The target is large ribosomal subunit protein uL11 from Opitutus terrae: MAKKIQGYIRLQLPAGAANPAPPVGPALGAQGVNIMAFCKDFNARTKDQNGMILPVVITVYTDKSFTFILKSPPASVLLKKAANIATGSGKPNQDRVGKVTKKQCAEIWKLKKADMNAKDEAAGIKTIAGTARQMGIEVVD

The starting design is a 71-residue minibinder: SRRMEEMLRAIEMQFYNAMRNGGREGLREMREEIREFLEENRDQFPEFRDELERRMEEMFERFMEEADRRQ

Here is the predicted structure of the unmutated complex.
């Protein structure tokens, strides 16, 4: 038989710092989910994003297994971070805030593609690059 | 502390389910999962990590005794 969805759990969790305390323990425990397995997997997937609070959507199945997806910050937030790294201190003037590469746009698209309806990577990169230009960020090769 | 007690309630639920689903072996597997979590995250709870681990181990022993009575 195919697995049936029992429900969804939506949380915001600090990257790399999930633990059995609320809200995780009560939310997952109420659904019969292995809390330790979730915390371990979430922390492993998110250790590179230290300092971020990440939205997560957990799908719980009737056999008490689970999957989850991480929703990323808005593209504008990710682009501002990428541009600051690419430009150093990020001392802005009013007309320009920084530079990003097409490779960085591709990485942002990959983080965002669960939230986006773009059909392929090339279209996704164009969307991210367009957002960057609307913000005054230069897109370079 | 209040946060430690909340974590222990979640751990107790995990042990209960582990015993129901796998008896003594399920309990041992859950204990190891918790030990791994506490080691990997030892910096998250510096003020009560040692006490949390001690109480988790006591809880494990109580569940092991209960599993024996059910056999």
């Amino acid at each position: 038989m195919a697995k049936k969805i029992q429900g969804y759990i939506r949380l915001q969790l600090p990257a790399g710092a999930a633990n059995p305390a609320p809200p995780v323990g009560p939310a997952l425990g109420a659904q019969g989910v292995n809390i330790m397995a979730f915390c371990k997997d979430f922390n492993a997937r998110t250790k590179d994003q230290n300092g971020m609070i990440l939205p997560v959507v957990i799908t719980v199945y009737t056999d008490k297994s689970f999957t989850f997806i991480l929703k990323s910050p808005p593209a504008s937030v990710l682009l501002k971070k990428a541009a600051n790294i690419a430009t150093g201190s990020g001392k802005p003037n009013q007309d320009r805030v920084g530079k990003v590469t097409k490779k960085q746009c591709a990485e942002i698209w990959k983080l965002k593609k669960a939230d986006m309806n773009a059909k392929d990577e090339a279209a996704g990169i164009k969307t991210i690059a367009g957002t960057a230009r609307q913000m005054g960020i230069e897109v370079v090769d | 502390s209040r946060r430690m007690e909340e974590m222990l309630r979640a751990i107790e639920m995990q042990f209960y389910n582990a015993m129901r689903n796998g008896g003594r072996e399920g309990l041992r597997e859950m204990r190891e999962e918790i030990r791994e979590f506490l080691e990997e995250n030892r910096d998250q709870f510096p003020e009560f990590r040692d006490e949390l681990e001690r109480r988790m181990e006591e809880m494990f022993e109580r569940f092991m005794e209960e599993a024996d009575r059910r056999q």

The site combines a proline-rich loop of the target (Gly16 to Pro22), a helical stretch around Gly29, a short loop (Gly32 to Asn34) and the helix carrying Ile35, Met36, Cys39 and Lys40. The binder meets it mainly with its first two helices. All structures and binding changes described here are computed, and none has been measured in the laboratory. Each candidate makes substitutions in the running best, initially the starting design, and is compared with it.

## Candidate 1

In the computational screen, Ile34Tyr + Glu40Gln is predicted to weaken binding sharply. The binder's Ile34 packs against the target's Met36, while its Glu40 only grazes the target's Lys40. A bulky ring may crowd the methionine, but the variant has no reliable pose in which to check this.

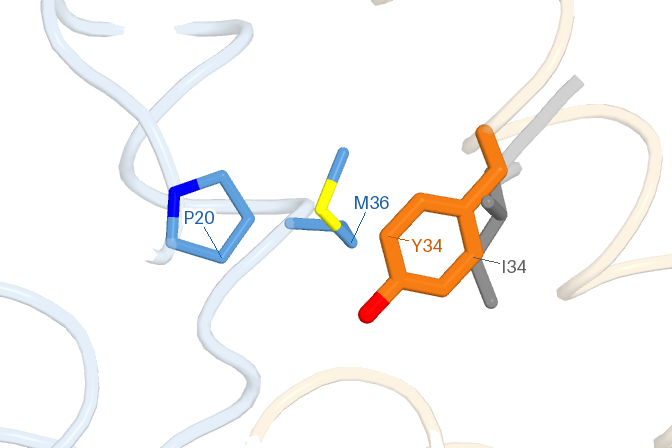
Ile34Tyr beside the target's Pro20 and Met36, with the old side chain in gray, the new one in orange and target residues in blue. Throughout, dashed lines are the polar contacts of just the one model drawn; the text follows the consensus of the predictions, so the two can differ.

## Candidate 2

Following Glu33Lys + Glu40Ala, the binder is expected to bind far less tightly. Its Glu33 hydrogen-bonds to the target's Asn34, and lysine cannot take over as an acceptor. Removing two acids near the target's Lys40 may also be costly, although the variant's placement is uncertain.

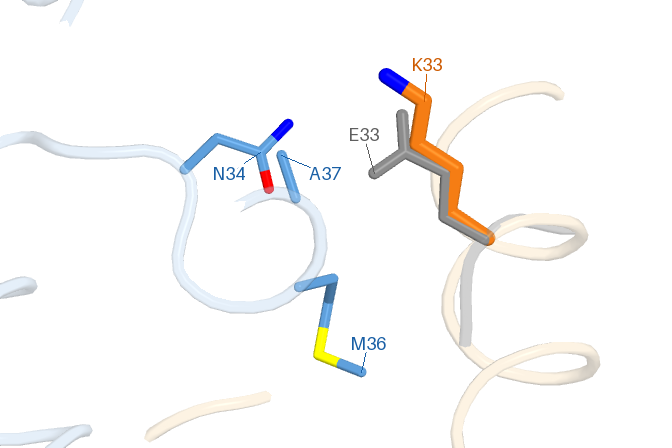
Glu33Lys, laid onto the earlier design's pose, with the target's Asn34, Met36 and Ala37.

## Candidate 3

In the presence of Arg3Leu + Gln44Arg, predicted binding appears enhanced. At the end of helix 2, the binder's Gln44 hydrogen-bonds to the target's Asn19. Arg44 instead bonds to the backbone of Ala17 and Ala18, still packing on Ala17. A long hydrogen-bond donor plausibly suits the exposed carbonyls of this loop. In helix 1, Leu3 touches the target's Ala21 more lightly than Arg3 does, and Glu6 gains packing there. Both substitutions are carried forward.

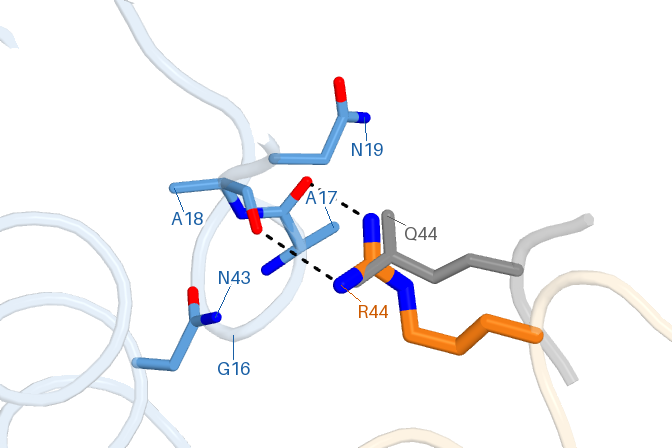
Gln44Arg with the target's Gly16, Ala17, Ala18 and Asn19.

## Candidate 4

By the model's reckoning, the Met13Phe + Asn41Arg variant is a much weaker binder than the running best. Neither position changes partners: binder residue 13 rests on the target's Gly29, and residue 41 skims Gly16 and Asn43. However, the binder's Arg44 loses its hold on the target's Ala17 and Ala18, perhaps because a second arginine nearby displaces it.

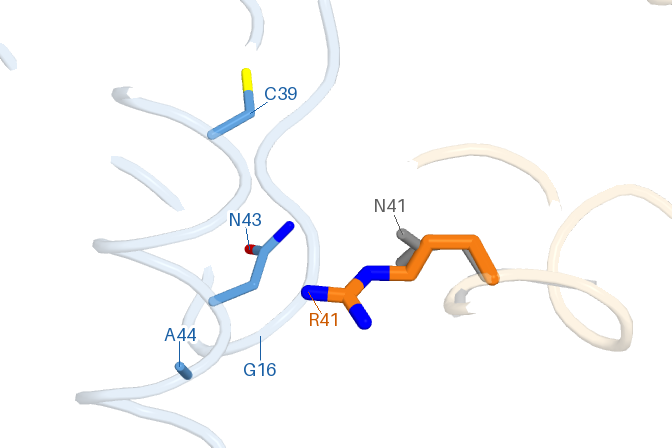
Asn41Arg with the target's Gly16, Cys39 and Asn43.

## Candidate 5

It seems that Gln14Asp + Phe45Tyr, placed in the running best, is favorable to predicted binding. The binder's Gln14 bonds to the backbone of the target's Val33 and Ile35, whereas Asp14 bonds to that of Ile35 and Met36. These residues begin a helix, where free backbone NH groups are natural partners for a carboxylate. In the loop after the binder's helix 2, the added hydroxyl at position 45 turns packing on the target's Asn19 into a hydrogen bond. The binder's Arg44 shifts its backbone bonding to the target's Gly16. Either substitution may account for the gain, and both are kept.

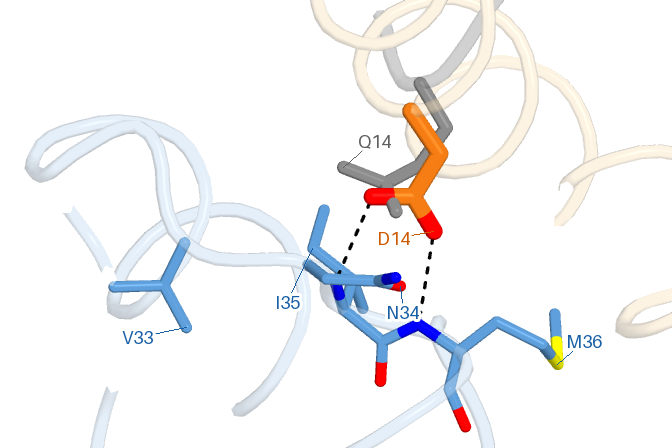
Gln14Asp with the target's Val33, Asn34, Ile35 and Met36.

## Candidate 6

In the screen, Arg44Tyr + Tyr45Trp is predicted to reduce binding greatly. The binder's Tyr44 retains the arginine's contacts with the target's Gly16 and Ala17, but Trp45 merely packs on Asn19. The lost hydrogen bond is a plausible cause, though the lost charge at position 44 may contribute.

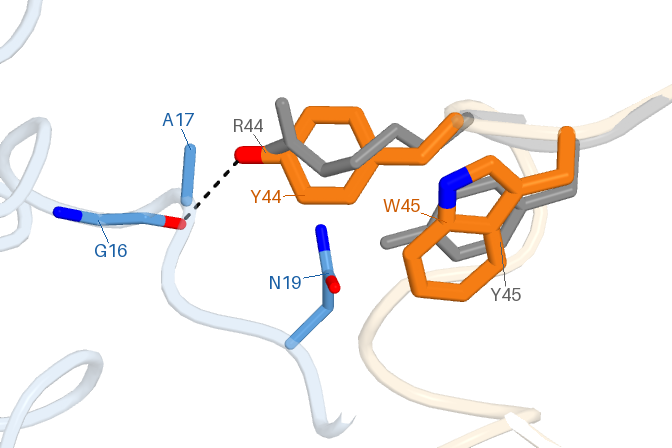
Arg44Tyr + Tyr45Trp with the target's Gly16, Ala17 and Asn19.

## Candidate 7

Following Glu6Arg + Arg44Asp, the binder should hold the target much less tightly, according to the prediction. Its Glu6 packs on the target's Ala21 and Pro22, and its Arg44 bonds to the Gly16 backbone. A short acid is unlikely to satisfy that carbonyl, but no dependable pose emerges to show which charge reversal matters.

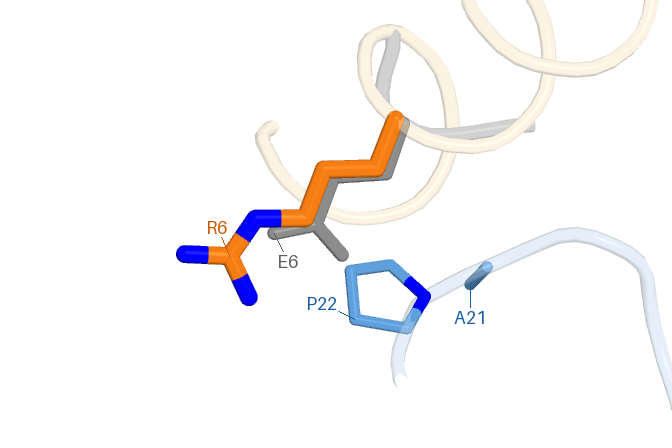
Glu6Arg with the target's Ala21 and Pro22.

## Candidate 8

With Glu33Lys + Glu40Phe present, modelled binding appears severely diminished. The model cannot place this variant with confidence. Lys33 fares as poorly with phenylalanine at binder position 40 as with alanine, which suggests that the acceptor for the target's Asn34 matters, although both variants also lack Glu40.

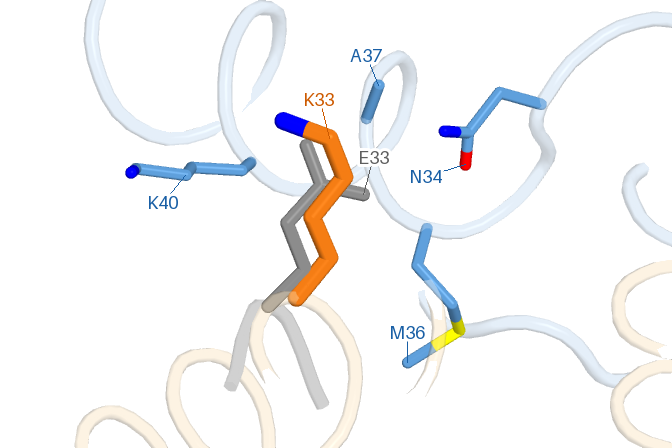
Glu33Lys with the target's Asn34, Met36, Ala37 and Lys40.

## Candidate 9

By the model's estimate, the Leu3Phe + Glu33Asn variant is a far weaker binder than the running best. The binder's Phe3 packs more fully on the target's Asn19 and Ala21, and further packing appears at Asn34 and Met36. However, the binder's Asn33 fails to bond to the target's Asn34, and its Tyr45 loses the bond to Asn19. Added packing apparently does not compensate for these polar contacts.

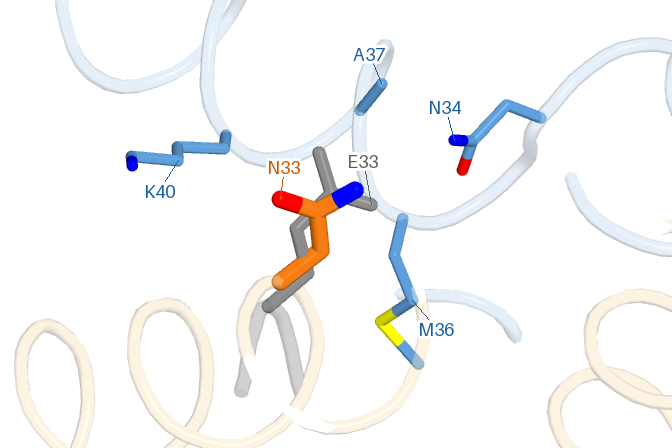
Glu33Asn with the target's Asn34, Met36, Ala37 and Lys40.

## Candidate 10

Leu3Lys + Ala10Leu, when placed in the running best, seems strongly unfavorable to predicted binding. The binder's Leu3 is peripheral, but its Ala10 sits directly against the target's Pro20 and Ile35. Leucine may be too large for that space, an inference that the uncertain pose cannot confirm.

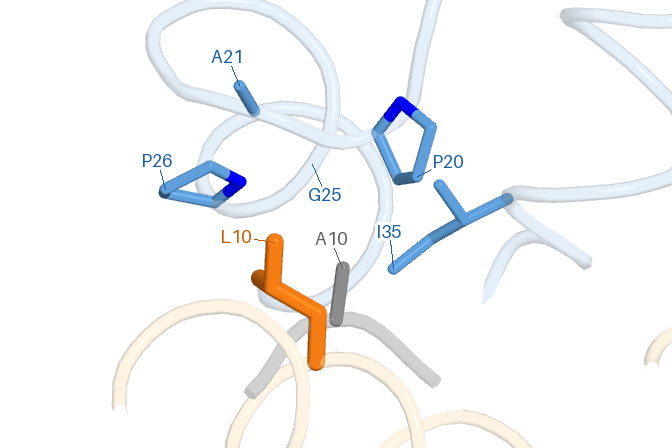
Ala10Leu with the target's Pro20, Gly25, Pro26 and Ile35.

## Candidate 11

In the computational screen, Phe37Val + Asn41Tyr is predicted to weaken binding substantially. The binder's Phe37, in helix 2, bridges the target's loop (Asn19, Pro20) and helix (Met36, Cys39, Lys40). Valine is probably too small to span this gap, and Tyr41 adds bulk where asparagine makes only slight contact. No reliable complex is obtained.

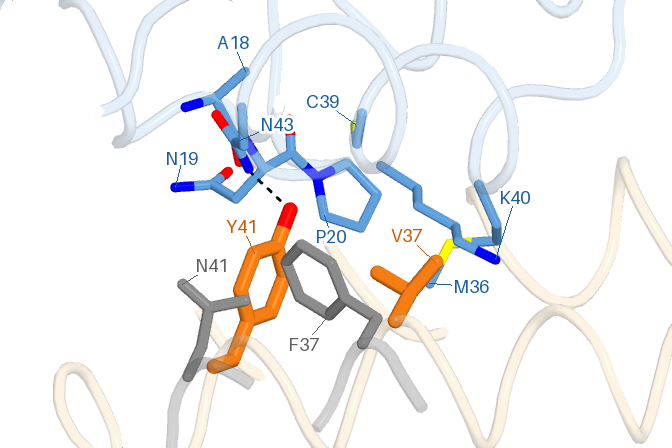
Phe37Val + Asn41Tyr with the target's Asn19, Pro20, Met36, Cys39, Lys40 and Asn43.

## Candidate 12

Following Met13Phe + Phe37Asn, the binder is expected to bind much more loosely. Its Met13 packs on the target's Gly29 and Ile35, and Asn37 replaces the bridging ring with a small polar group ill suited to a largely nonpolar pocket. The pose is unresolved, and because Phe13 also features in candidate 4, either substitution could be responsible.

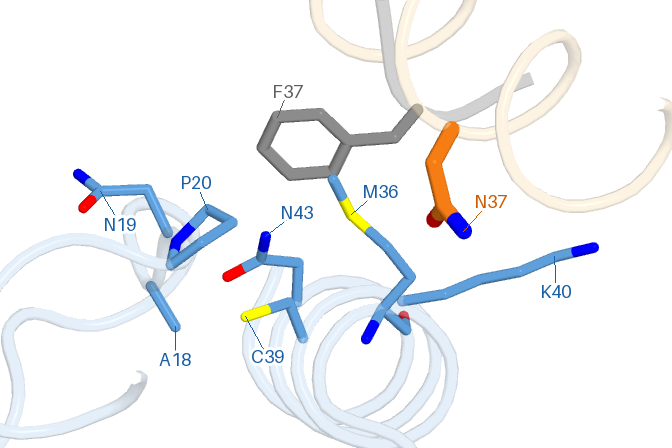
Phe37Asn with the target's Asn19, Pro20, Met36 and Cys39.

## Candidate 13

In the presence of Ala10Gly + Asn21Gln, computed binding appears enhanced. The binder's Gly10 only brushes the target's Pro20 and Ile35, where alanine packs. Gln21 reaches the backbone of the target's Gly32, while the shorter Asn21 has no steady partner. Along the same helix, Met7 gains packing on the target's Asn19, Met13 gains packing on Pro26, and Asn17 bonds to the Gly29 backbone, although Asp14 no longer packs on Asn34. Removing the methyl group may let helix 1 settle closer, but the two effects are not separated. Both substitutions enter the running best.

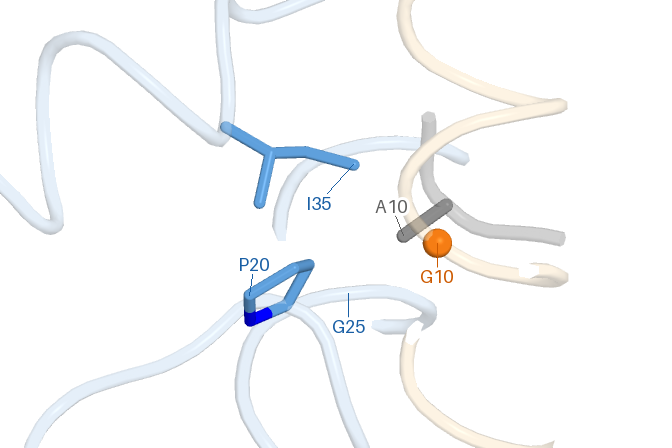
Ala10Gly with the target's Pro20, Gly25 and Ile35.

## Candidate 14

By the model's reckoning, the Leu3Met + Phe37Leu variant binds far more weakly than the running best. The binder's Met3 remains marginal. Leu37 keeps the target's Met36 and Cys39 but loses Asn19, Pro20 and Lys40, and extra packing on Met36 from elsewhere does not offset the change. Taken with the valine and asparagine variants, this suggests that the pocket needs the breadth of a ring as well as hydrophobicity.

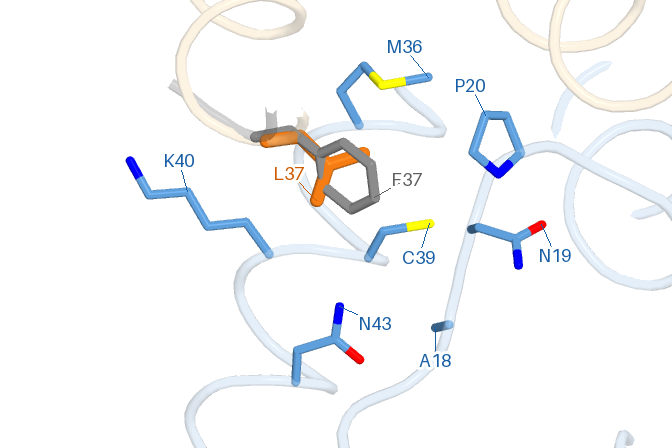
Phe37Leu with the target's Asn19, Pro20, Met36, Cys39 and Lys40.

## Candidate 15

It seems that Glu33Arg + Glu40Tyr is unfavorable to predicted binding. The binder's Arg33 skims the target's Asn34, Met36 and Ala37 without the glutamate's hydrogen bond. Tyr40 finds no stable partner, and the binder's Phe37 loses its packing on the target's Lys40. The decline is milder than with Lys33 or Asn33, although those were tested in earlier designs.

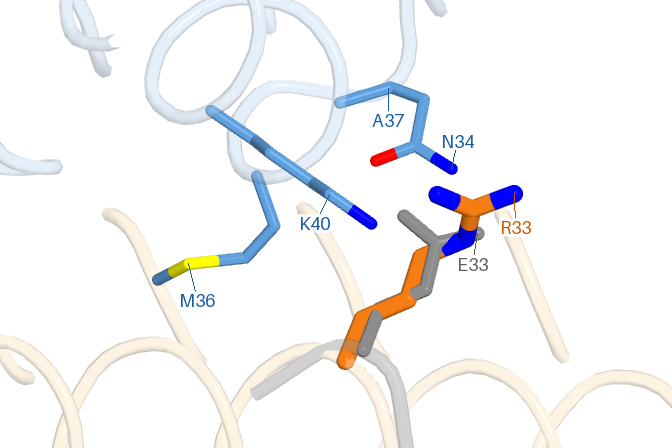
Glu33Arg with the target's Asn34, Met36, Ala37 and Lys40.

## Candidate 16

In the screen, Met13Val + Asp14Ile is predicted to weaken binding. The binder's Val13 loses the methionine's packing on the target's Pro26 and Gly29. Ile14 packs on Pro20, Ile35 and Met36, but its side chain cannot bond to their backbone. The bond from the binder's Gln21 to the target's Gly32 also disappears, suggesting that helix 1 is less well seated.

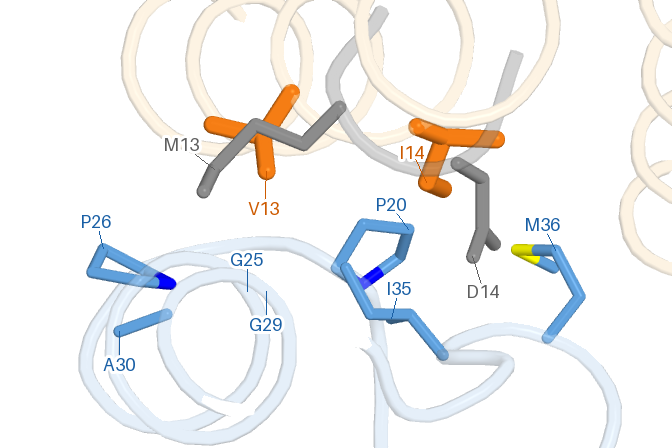
Met13Val + Asp14Ile with the target's Pro20, Pro26, Gly29, Ile35 and Met36.

## Candidate 17

Following Leu3Ile + Glu33Asp, the binder is expected to bind about as tightly as the running best, which is retained. Its Ile3 stays at the edge, near the target's Ala21. Asp33 preserves the hydrogen bond to the target's Asn34 and adds packing on Met36. Since the similarly sized Asn33 loses that bond, the carboxylate seems to matter more than side-chain length.

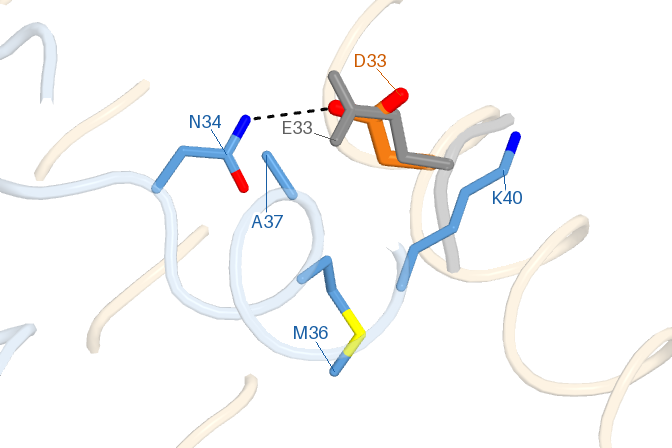
Glu33Asp with the target's Asn34, Met36, Ala37 and Lys40.

## Final design and target preferences

The best design overall is candidate 13: SRLMEEMLRGIEMDFYNAMRQGGREGLREMREEIREFLEENRDRYPEFRDELERRMEEMFERFMEEADRRQ

It carries Arg3Leu + Ala10Gly + Gln14Asp + Asn21Gln + Gln44Arg + Phe45Tyr. Its interface is modelled with confidence, and its predicted binding is far stronger than that of the starting design.

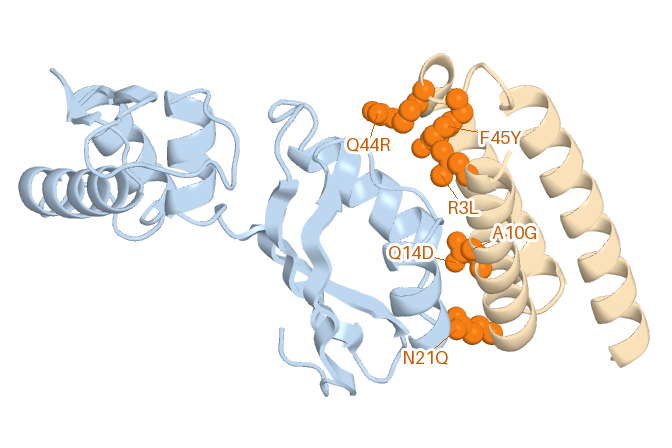
The whole final complex, with the target in pale blue, the binder in pale orange and side chains that differ from the start as orange spheres.

Because substitutions are tested in pairs, preferences at single positions are inferences. The predictions favor a nonpolar center, with the binder's Phe37 spanning the target's Pro20, Met36 and Cys39, its Ile34 on Met36, and its Met7 and Ile11 on Pro20. They also favor a very small residue at binder position 10 and a flexible methionine at 13, over the target's Pro26 and Gly29.

Around this center, the predictions favor polar groups matched to the target's backbone: Asp14 at the Ile35 and Met36 helix start, Asn17 and Gln21 at Gly29 and Gly32, and Arg44 at Gly16. The target's side chains are best served by Tyr45 for Asn19, an acid at binder position 33 for Asn34, and the salt bridge from Glu36 to Lys40. Binder position 3 is peripheral and accepts leucine or isoleucine. The predictions argue against shrinking Phe37, adding bulk at binder positions 10, 13, 34 or 41, removing the acid at 33, and trading hydrogen bonds for extra packing.